Side-chain changes in a minibinder for a MarR-type domain

The target was an HTH marR-type domain-containing protein from Actinomycetes.

Target sequence: MPEEISEDLLKDIGGEVLRLGRPTVVAPAGLELDRSAFRLLWILRDEGPSTIGRLVEVLQVEQSTVSRQVKSALEHGLVVFEMQSGSRSKLVRSTDAGEEAFRRDLDRRGEIFRTALETLGADRVRRLAADLNQLNDALEAAHEAAGPS

Starting binder sequence: GESLEDLIDESRDEMAQISILLGLDPGNVEGKRELRRLQREFQRIVDAYDRRRNAEAERRAIRRLERLGPRLERLFERAMERLERREERRRR

The two are predicted to dock like this:
């Protein structure tokens, strides 16, 4: 019979997952953007200019939270509203300053992450990436099978 | 043609955008009052459609949202112009 996941092993892996999710370990000095601004600009890089409604969908938070984050980004010159043809709904778009700040912070975070991964070595990192991918797939499948109550 | 869902989404987005501009300009009390009036009208339109979800109610909601739209756009424009004037005065 396959060995069951012990309570201790479950706690070990769960604790490391939570630890990785905490920004305090990977919040280096010298970042220009707070976490909210960084996430917003990341989404805009991936999605392109986006409506408030689209940002609500992607961020999975309430509209008031998105509105507060966009307001702060506007105030700091990181985004602007852009008119779009055929709709009164405006698009949120990164400014040049916002894109550059995002790129600098992304590079800074990437340097720290690379330094940490180098202590493990490429073979271990490759296996870790494969295992995380499989775990993510398994979590998605488990959520689908459980269904909403 | 725009669906009811598209008009609702468009109106919600624009009201959120106006709210953001008004938050950047706290002295724009008249703008905030106008936004509240438009938000209440929007909610009445949605509520009326939700009470009776048939084709006639849908067409009526579309017409009402189409009339609401220019009022939202004008408020957006006024809020934006006020912010731009405020920013110019600060630079002088």
């Amino acid at each position: 019979m396959p060995e069951e996941i012990s309570e201790d092993l479950l706690k070990d892996i769960g604790g490391e997952v939570l630890r990785l999710g905490r920004p305090t370990v990977v919040a280096p000095a010298g970042l220009e953007l707070d976490r909210s601004a960084f996430r917003l600009l990341w989404i805009l890089r991936d999605e392109g200019p986006s409506t408030i409604g689209r940002l609500v969908e992607v961020l999975q938070v309430e509209q008031s939270t998105v509105s507060r984050q966009v307001k702060s980004a506007l105030e700091h010159g990181l985004v602007v509203f852009e008119m779009q043809s055929g709709s009164r709904s405006k698009l949120v778009r990164s400014t040049d300053a916002g894109e550059e700040a995002f790129r600098r912070d992304l590079d800074r975070r990437g340097e720290i992450f690379r330094t940490a991964l180098e202590t493990l070595g490429a073979d271990r990192v490759r296996r870790l990436a494969a295992d995380l991918n499989q775990l993510n797939d398994a979590l998605e499948a488990a959520h689908e099978a459980a269904g909403p109550s | 043609g725009e669906s009811l869902e598209d008009l609702i989404d468009e109106s919600r987005d624009e009201m959120a955008q106006i709210s953001i501009l008004l938050g950047l300009d706290p002295g724009n009390v008249e703008g905030k009052r106008e936004l509240r009036r438009l938000q209440r009208e929007f909610q009445r339109i949605v509520d009326a459609y939700d009470r009776r979800r048939n084709a006639e109610a849908e067409r009526r909601a579309i017409r009402r949202l189409e009339r609401l739209g220019p009022r939202l756009e004008r408020l957006f424009e006024r809020a934006m112009e006020r912010l731009e004037r405020r920013e110019e005065r600060r630079r002088r």

Every structure and every effect on binding described here was predicted by computer, not measured.

Step 1 made two changes to the starting binder, the first parent: I20W/L72E. Ile20, on the binder's first helix, had packed against the target's Ser67, Val70, Lys71 and Phe81, while Leu72, on the third helix, only grazed the target's Arg88. The variant was predicted to be a far weaker binder than the parent. It could not be placed reliably on the target. Tryptophan may have been too bulky for the space isoleucine filled, though the new glutamate could also have contributed.

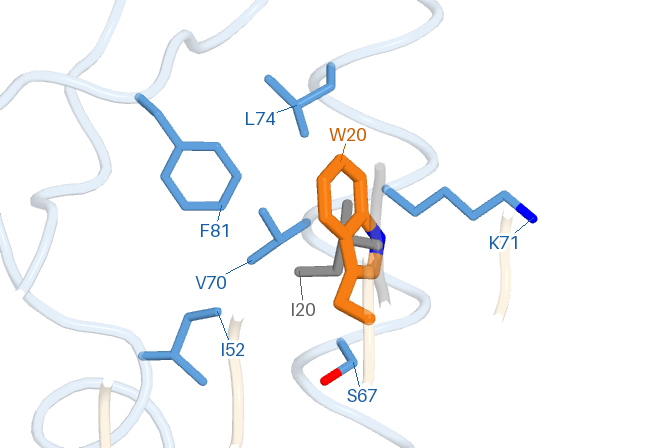
I20W is shown near the target's Ser67, Val70, Lys71 and Phe81, with the old side chain gray, the new one orange and target residues blue. Only one of the repeated predictions is pictured each time, with dashes for its possible hydrogen bonds; the text follows the consensus of the predictions, so the two can differ.

Step 2 tried P70E/E73L on the third helix. Pro70 had no stable contact with the target, and Glu73 formed a salt bridge with the target's Lys90. For this pair, predicted binding was lower. Glu70 found no steady partner, Leu73 merely brushed Lys90, and the binder's Ser11 lost its hydrogen bond to the target's Arg88. Losing the salt bridge was a plausible cause, although the two changes were not separated.

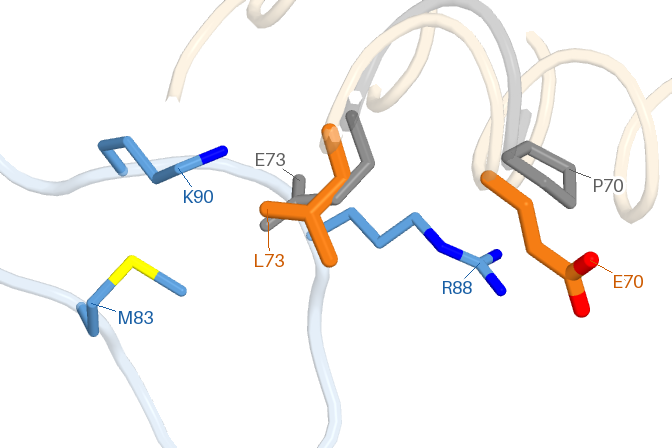
P70E/E73L is shown with the target's Met83, Arg88 and Lys90.

Step 3 introduced G23Y/L24R on the first helix. Gly23 had hardly reached the target's Lys71, whereas Leu24 lay against Lys71, Leu74 and Glu75 of the same target helix. The modelled complex was much looser than with the parent, and no dependable binding arrangement emerged. Tyrosine might have crowded that helix, or arginine might have put an unwelcome positive charge beside Lys71 and the nonpolar Leu74.

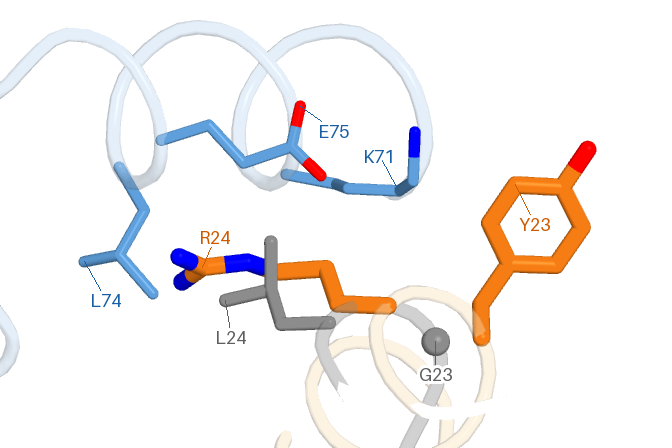
G23Y/L24R is shown with the target's Lys71, Leu74 and Glu75.

Step 4 was R51A, on the second helix, where the arginine made no lasting contact with the target. The variant was about the same as the parent in predicted binding. Alanine made no contact either, and although the binder's Ala16 slipped away from the target's Gln63, position 51 appeared to matter little. The parent was kept.

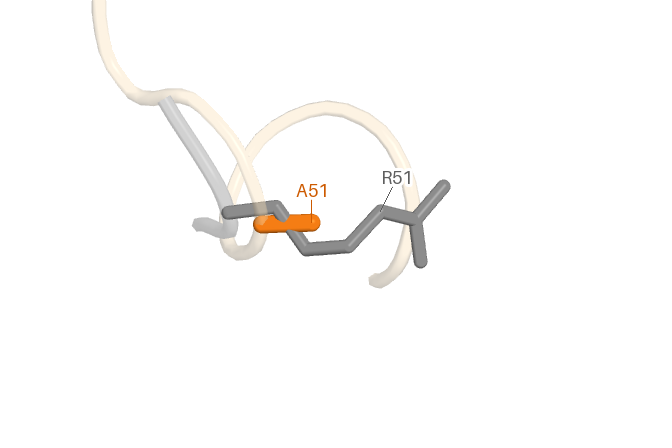
R51A is shown, with no target residue near enough to draw.

Step 5 made G23L alone, replacing the glycine that skimmed the target's Lys71. Computed binding to the target was lower. Leu23 did pack against Lys71, so an added contact was no guarantee of improvement. A side chain here may have kept the two helices from settling together.

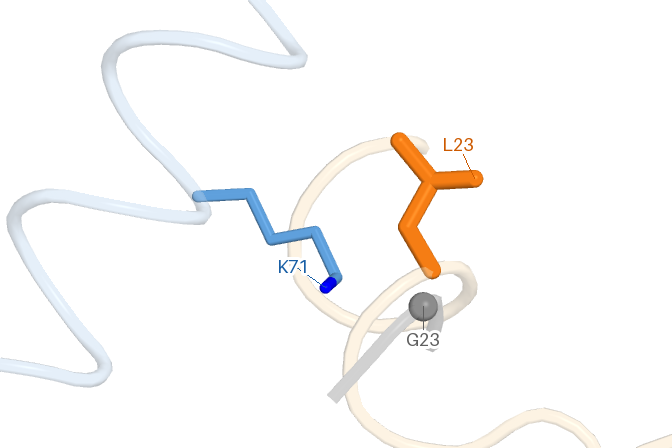
G23L is shown beside the target's Lys71.

Step 6 tried E10Y on the first helix. Glu10 had packed against and hydrogen-bonded to the target's Ser87 and Arg88, reaching the backbone of Arg88 and forming a salt bridge with its side chain. The complex bearing E10Y was predicted to be far looser. Tyr10 rested on Arg88 and Ser89 but kept none of those polar bonds. The binder's Ser11 also lost its hydrogen bond to Arg88, and its Asp13 let go of Ser89. An aromatic ring apparently could not replace the network that the carboxylate supported on this target loop.

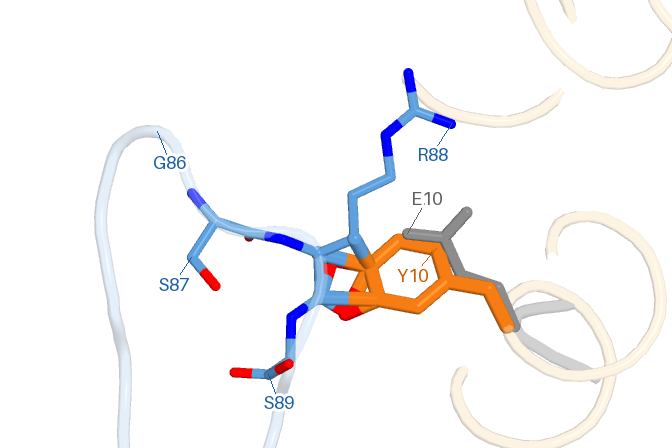
E10Y is shown with the target's Gly86, Ser87, Arg88 and Ser89.

Step 7 introduced A16E, where the first helix's alanine had sat against the target's Ile52 and Gln63. The variant's predicted binding was essentially no different from the parent's. Glu16 kept Gln63 and hydrogen-bonded to the target's Ser67, but it gave up Ile52, and the binder's Asp13 lost its bond to the backbone of the target's Gly53. Gains and losses may have cancelled, and the change was not kept.

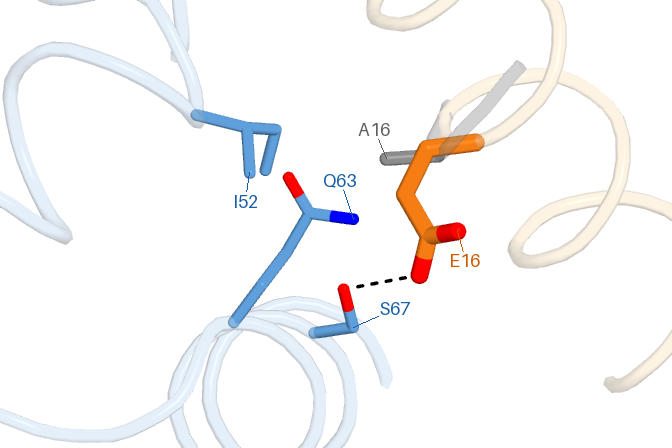
A16E is shown with the target's Ile52, Gln63 and Ser67.

Step 8 made I20M, exchanging the isoleucine that lay among the target's Ser67, Val70, Lys71 and Phe81. Predicted binding was far lower, and the variant had no trustworthy position on the target. Methionine is hydrophobic and similar in size, but it is unbranched and flexible. This suggested that the site depended on isoleucine's shape as well as its nonpolar character.

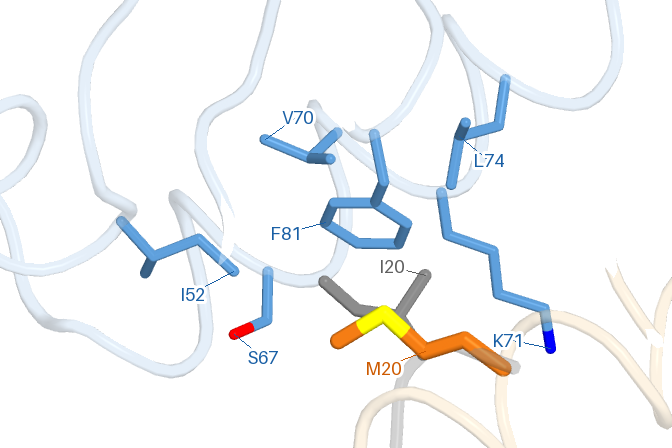
I20M is shown with target residues including Ser67, Val70, Lys71 and Phe81.

Step 9 was E73K, reversing the charge of the binder glutamate that paired with the target's Lys90. The complex was expected to be much looser than with the parent. No reliable arrangement was found for it. A lysine facing another lysine probably turned attraction into repulsion, which fitted the milder loss in step 2, when this position was neutral.

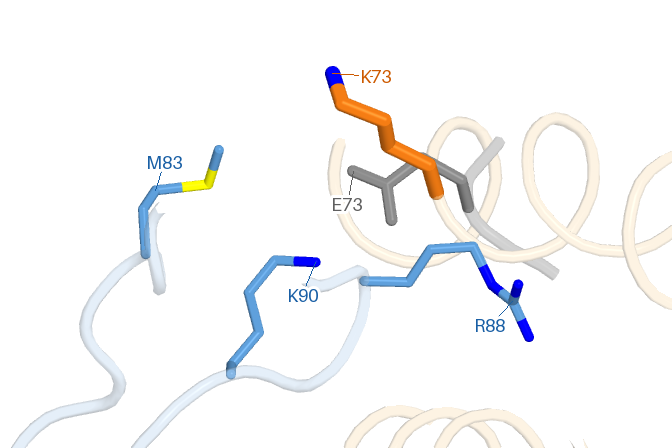
E73K is shown with the target's Met83, Arg88 and Lys90.

Step 10 combined E2L/E87R. Glu2, in the loop at the start of the binder, had only just reached the target's Gly86, and Glu87, on the third helix, had no steady partner. The variant was predicted to be a stronger binder and became the parent. Leu2 made no stable contact, Arg87 only grazed the target's Leu74, and the binder's Ala16 lost touch with the target's Gln63. These contacts did not explain the gain, and neither change could be credited alone.

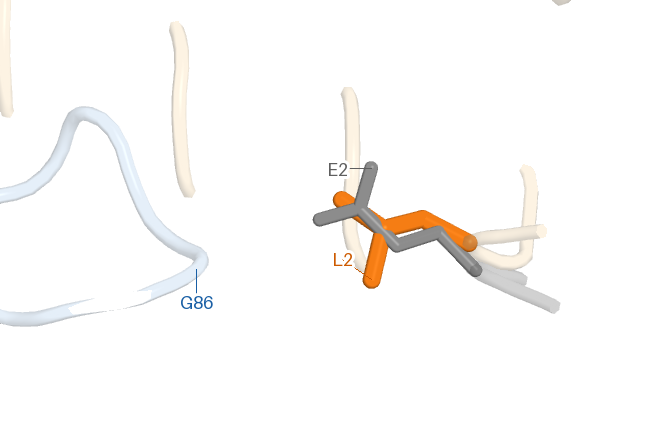
E2L is shown near the target's Gly86.

Step 11 tried G23T in the new parent, again replacing the glycine at the fringe of the target's Lys71. For G23T, predicted binding was lower. Threonine packed against Lys71, as leucine had. Since both a small polar side chain and a larger nonpolar one cost something, the likeliest reading was that this position had little room to spare.

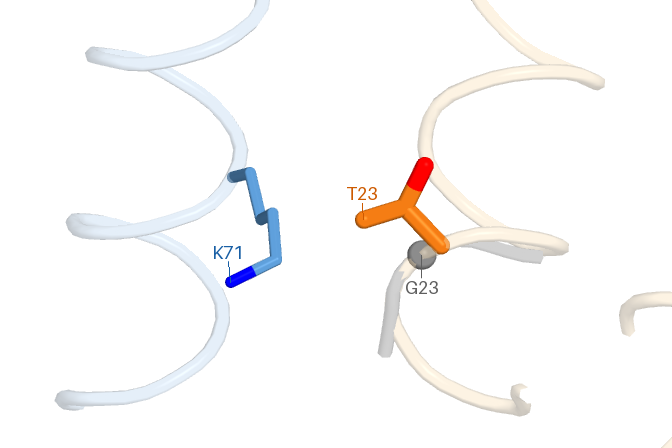
G23T is shown beside the target's Lys71.

Step 12 made E14Q on the first helix. Glu14 had packed against the target's Arg88 and formed salt bridges with both Arg88 and Lys90. The modelled complex was tighter, and E14Q was carried forward. Gln14 still lay against Arg88 but made neither salt bridge. The binder's Pro70 now packed on Arg88 too, while its Ser11 lost a hydrogen bond there. With the binder's Glu10 and Glu73 already serving these two positive residues, a neutral amide may have eased crowding among the acids, though the contacts alone did not settle this.

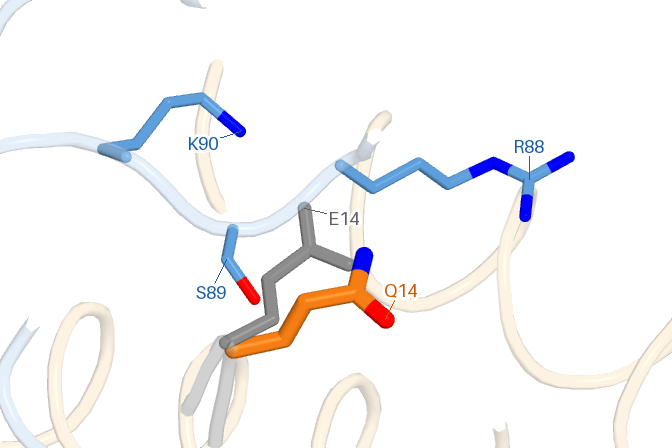
E14Q is shown with the target's Arg88, Ser89 and Lys90.

Step 13 introduced I20D/L24V. Ile20 had covered the target's patch around Val70 and Phe81, and Leu24, one turn along, had rested on the target's Lys71, Leu74 and Glu75. The variant was computed to be a far weaker binder, with no convincing placement on the target. Burying aspartate's charge against nonpolar residues was probably costly, and the shorter valine may have left a gap, but their shares could not be told apart.

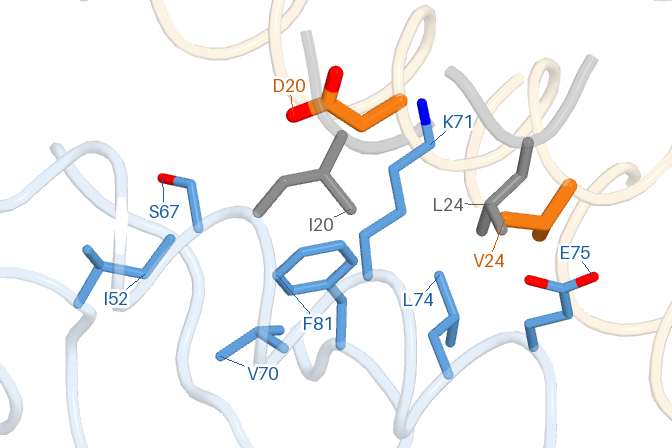
I20D/L24V is shown with target residues including Val70, Lys71, Leu74, Glu75 and Phe81.

Step 14 tried E10S/F76D. Glu10 had been bonded to the target's Ser87 and Arg88, and Phe76, on the third helix, had packed against the target's Phe81 and Lys90. Predicted binding was much lower. Ser10 kept only a hydrogen bond to Arg88. Asp76 formed a salt bridge with Lys90, but the binder's Glu73 lost its own. Around Arg88, the binder's Gln14 gained a hydrogen bond and Glu73 packed in as Pro70 withdrew. The new bridge thus seemed only to replace an old one, while both aromatic packing and much of the hold on the loop were lost.

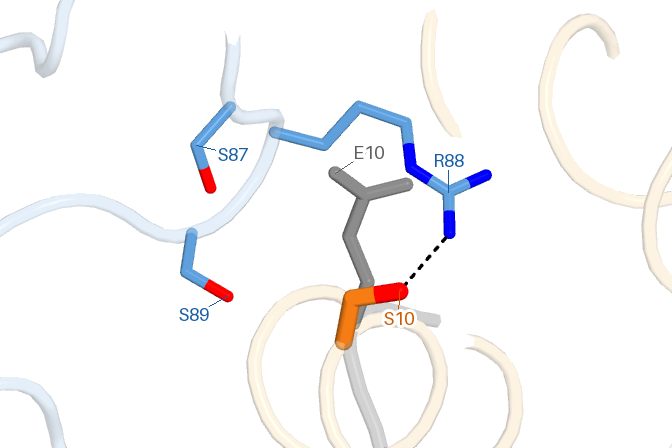
E10S is shown with the target's Ser87, Arg88 and Ser89.

Step 15 made D13H/L21R on the first helix. Asp13 had hydrogen-bonded to the backbone of the target's Gly53 and to Ser89, against which it also packed, and Leu21 had leaned on the target's Phe81. The complex was predicted to be far looser, and its geometry could not be established. Histidine may have failed to reproduce aspartate's bonds, or arginine may have spoiled the nonpolar contact with Phe81.

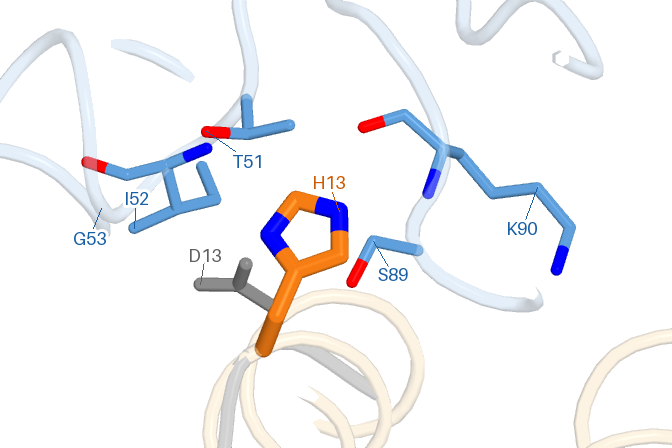
D13H is shown near the target's Gly53 and Ser89, with the variant laid onto the parent's pose.

Step 16 was Q17E, on the first helix. Gln17 had packed against the target's Phe81 and Lys90 and hydrogen-bonded to the backbone of Lys90. The variant was predicted to be a stronger binder and became the parent. Glu17 kept all those contacts and added a salt bridge with Lys90, while the binder's Phe76 regained a contact with the target's Met83. Glutamate has nearly the shape of glutamine, so it probably supplied charge without disturbing the fit.

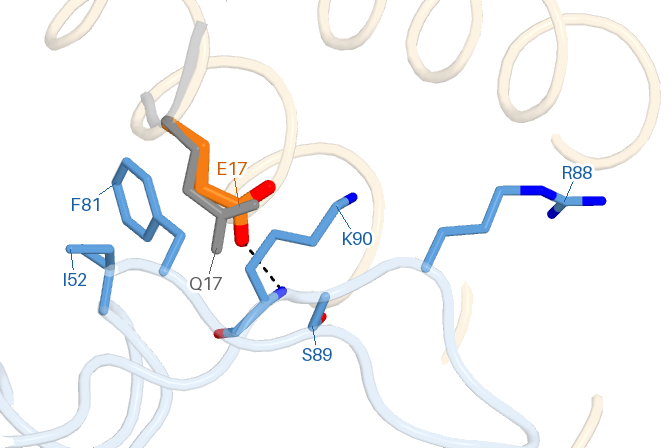
Q17E is shown with target residues including Phe81 and Lys90.

Step 17 tried I20Q/L24V, replacing the isoleucine against the target's Val70 and Phe81 and the leucine against its Lys71, Leu74 and Glu75. For this pair, computed binding was far lower, and no reliable placement was found. A neutral polar residue at position 20 did not rescue the combination seen in step 13, so aspartate's charge was unlikely to have been the whole problem. Valine's own effect remained unknown.

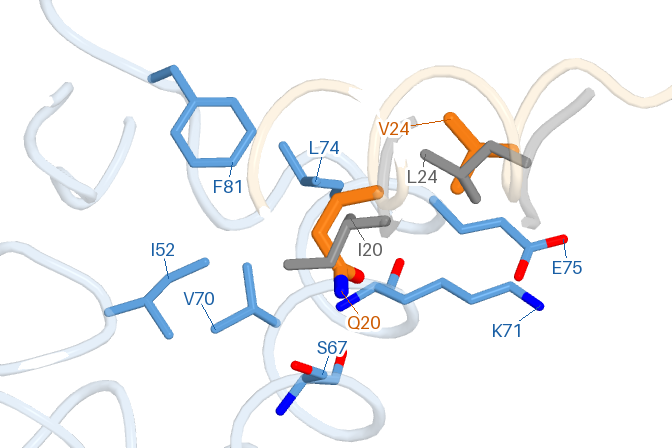
I20Q/L24V is shown with target residues including Val70, Lys71, Leu74, Glu75 and Phe81.

The best design overall was the parent from step 16, carrying E2L/E14Q/Q17E/E87R. It was predicted to bind far more strongly than the starting binder, and its interface was modelled with confidence.

Final binder sequence: GLSLEDLIDESRDQMAEISILLGLDPGNVEGKRELRRLQREFQRIVDAYDRRRNAEAERRAIRRLERLGPRLERLFERAMERLERRRERRRR

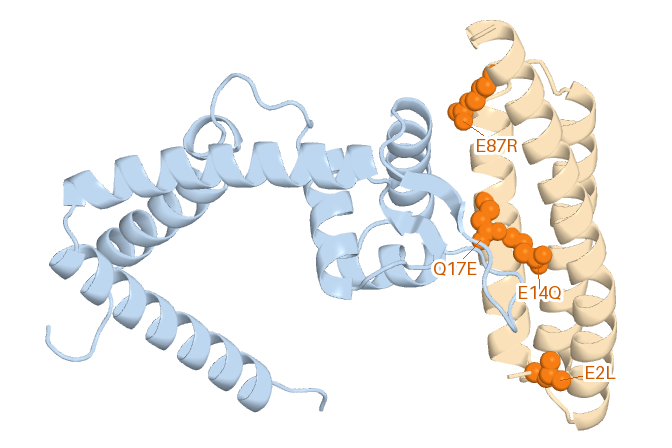
The whole final complex is shown with the target pale blue, the binder pale orange and the side chains that differ from the start as orange spheres.

The predictions favored a binder that met this target with closely fitted nonpolar side chains and well-placed acids. The binder's Ile20, Leu21, Leu24 and Phe76 covered the surface around the target's Val70, Lys71, Leu74 and Phe81. Isoleucine at position 20 had the clearest support, since even methionine was much worse; the other three were changed only in pairs. Glycine was preferred at binder position 23, while position 16 tolerated either alanine or glutamate.

At the target's loop from Ser87 to Lys90, the predictions favored the binder's Glu10 for Arg88 and its Glu17 and Glu73 for Lys90, with Asp13 bridging Ser89 and Gly53. Placement seemed to matter more than total charge, since neutral glutamine was preferred at binder position 14. E2L/E87R was favored as a pair, for no evident reason. The changes to avoid were replacing Ile20, adding bulk at position 23, trading Glu10's polar bonds for packing, and pointing a positive charge at the target's Lys90.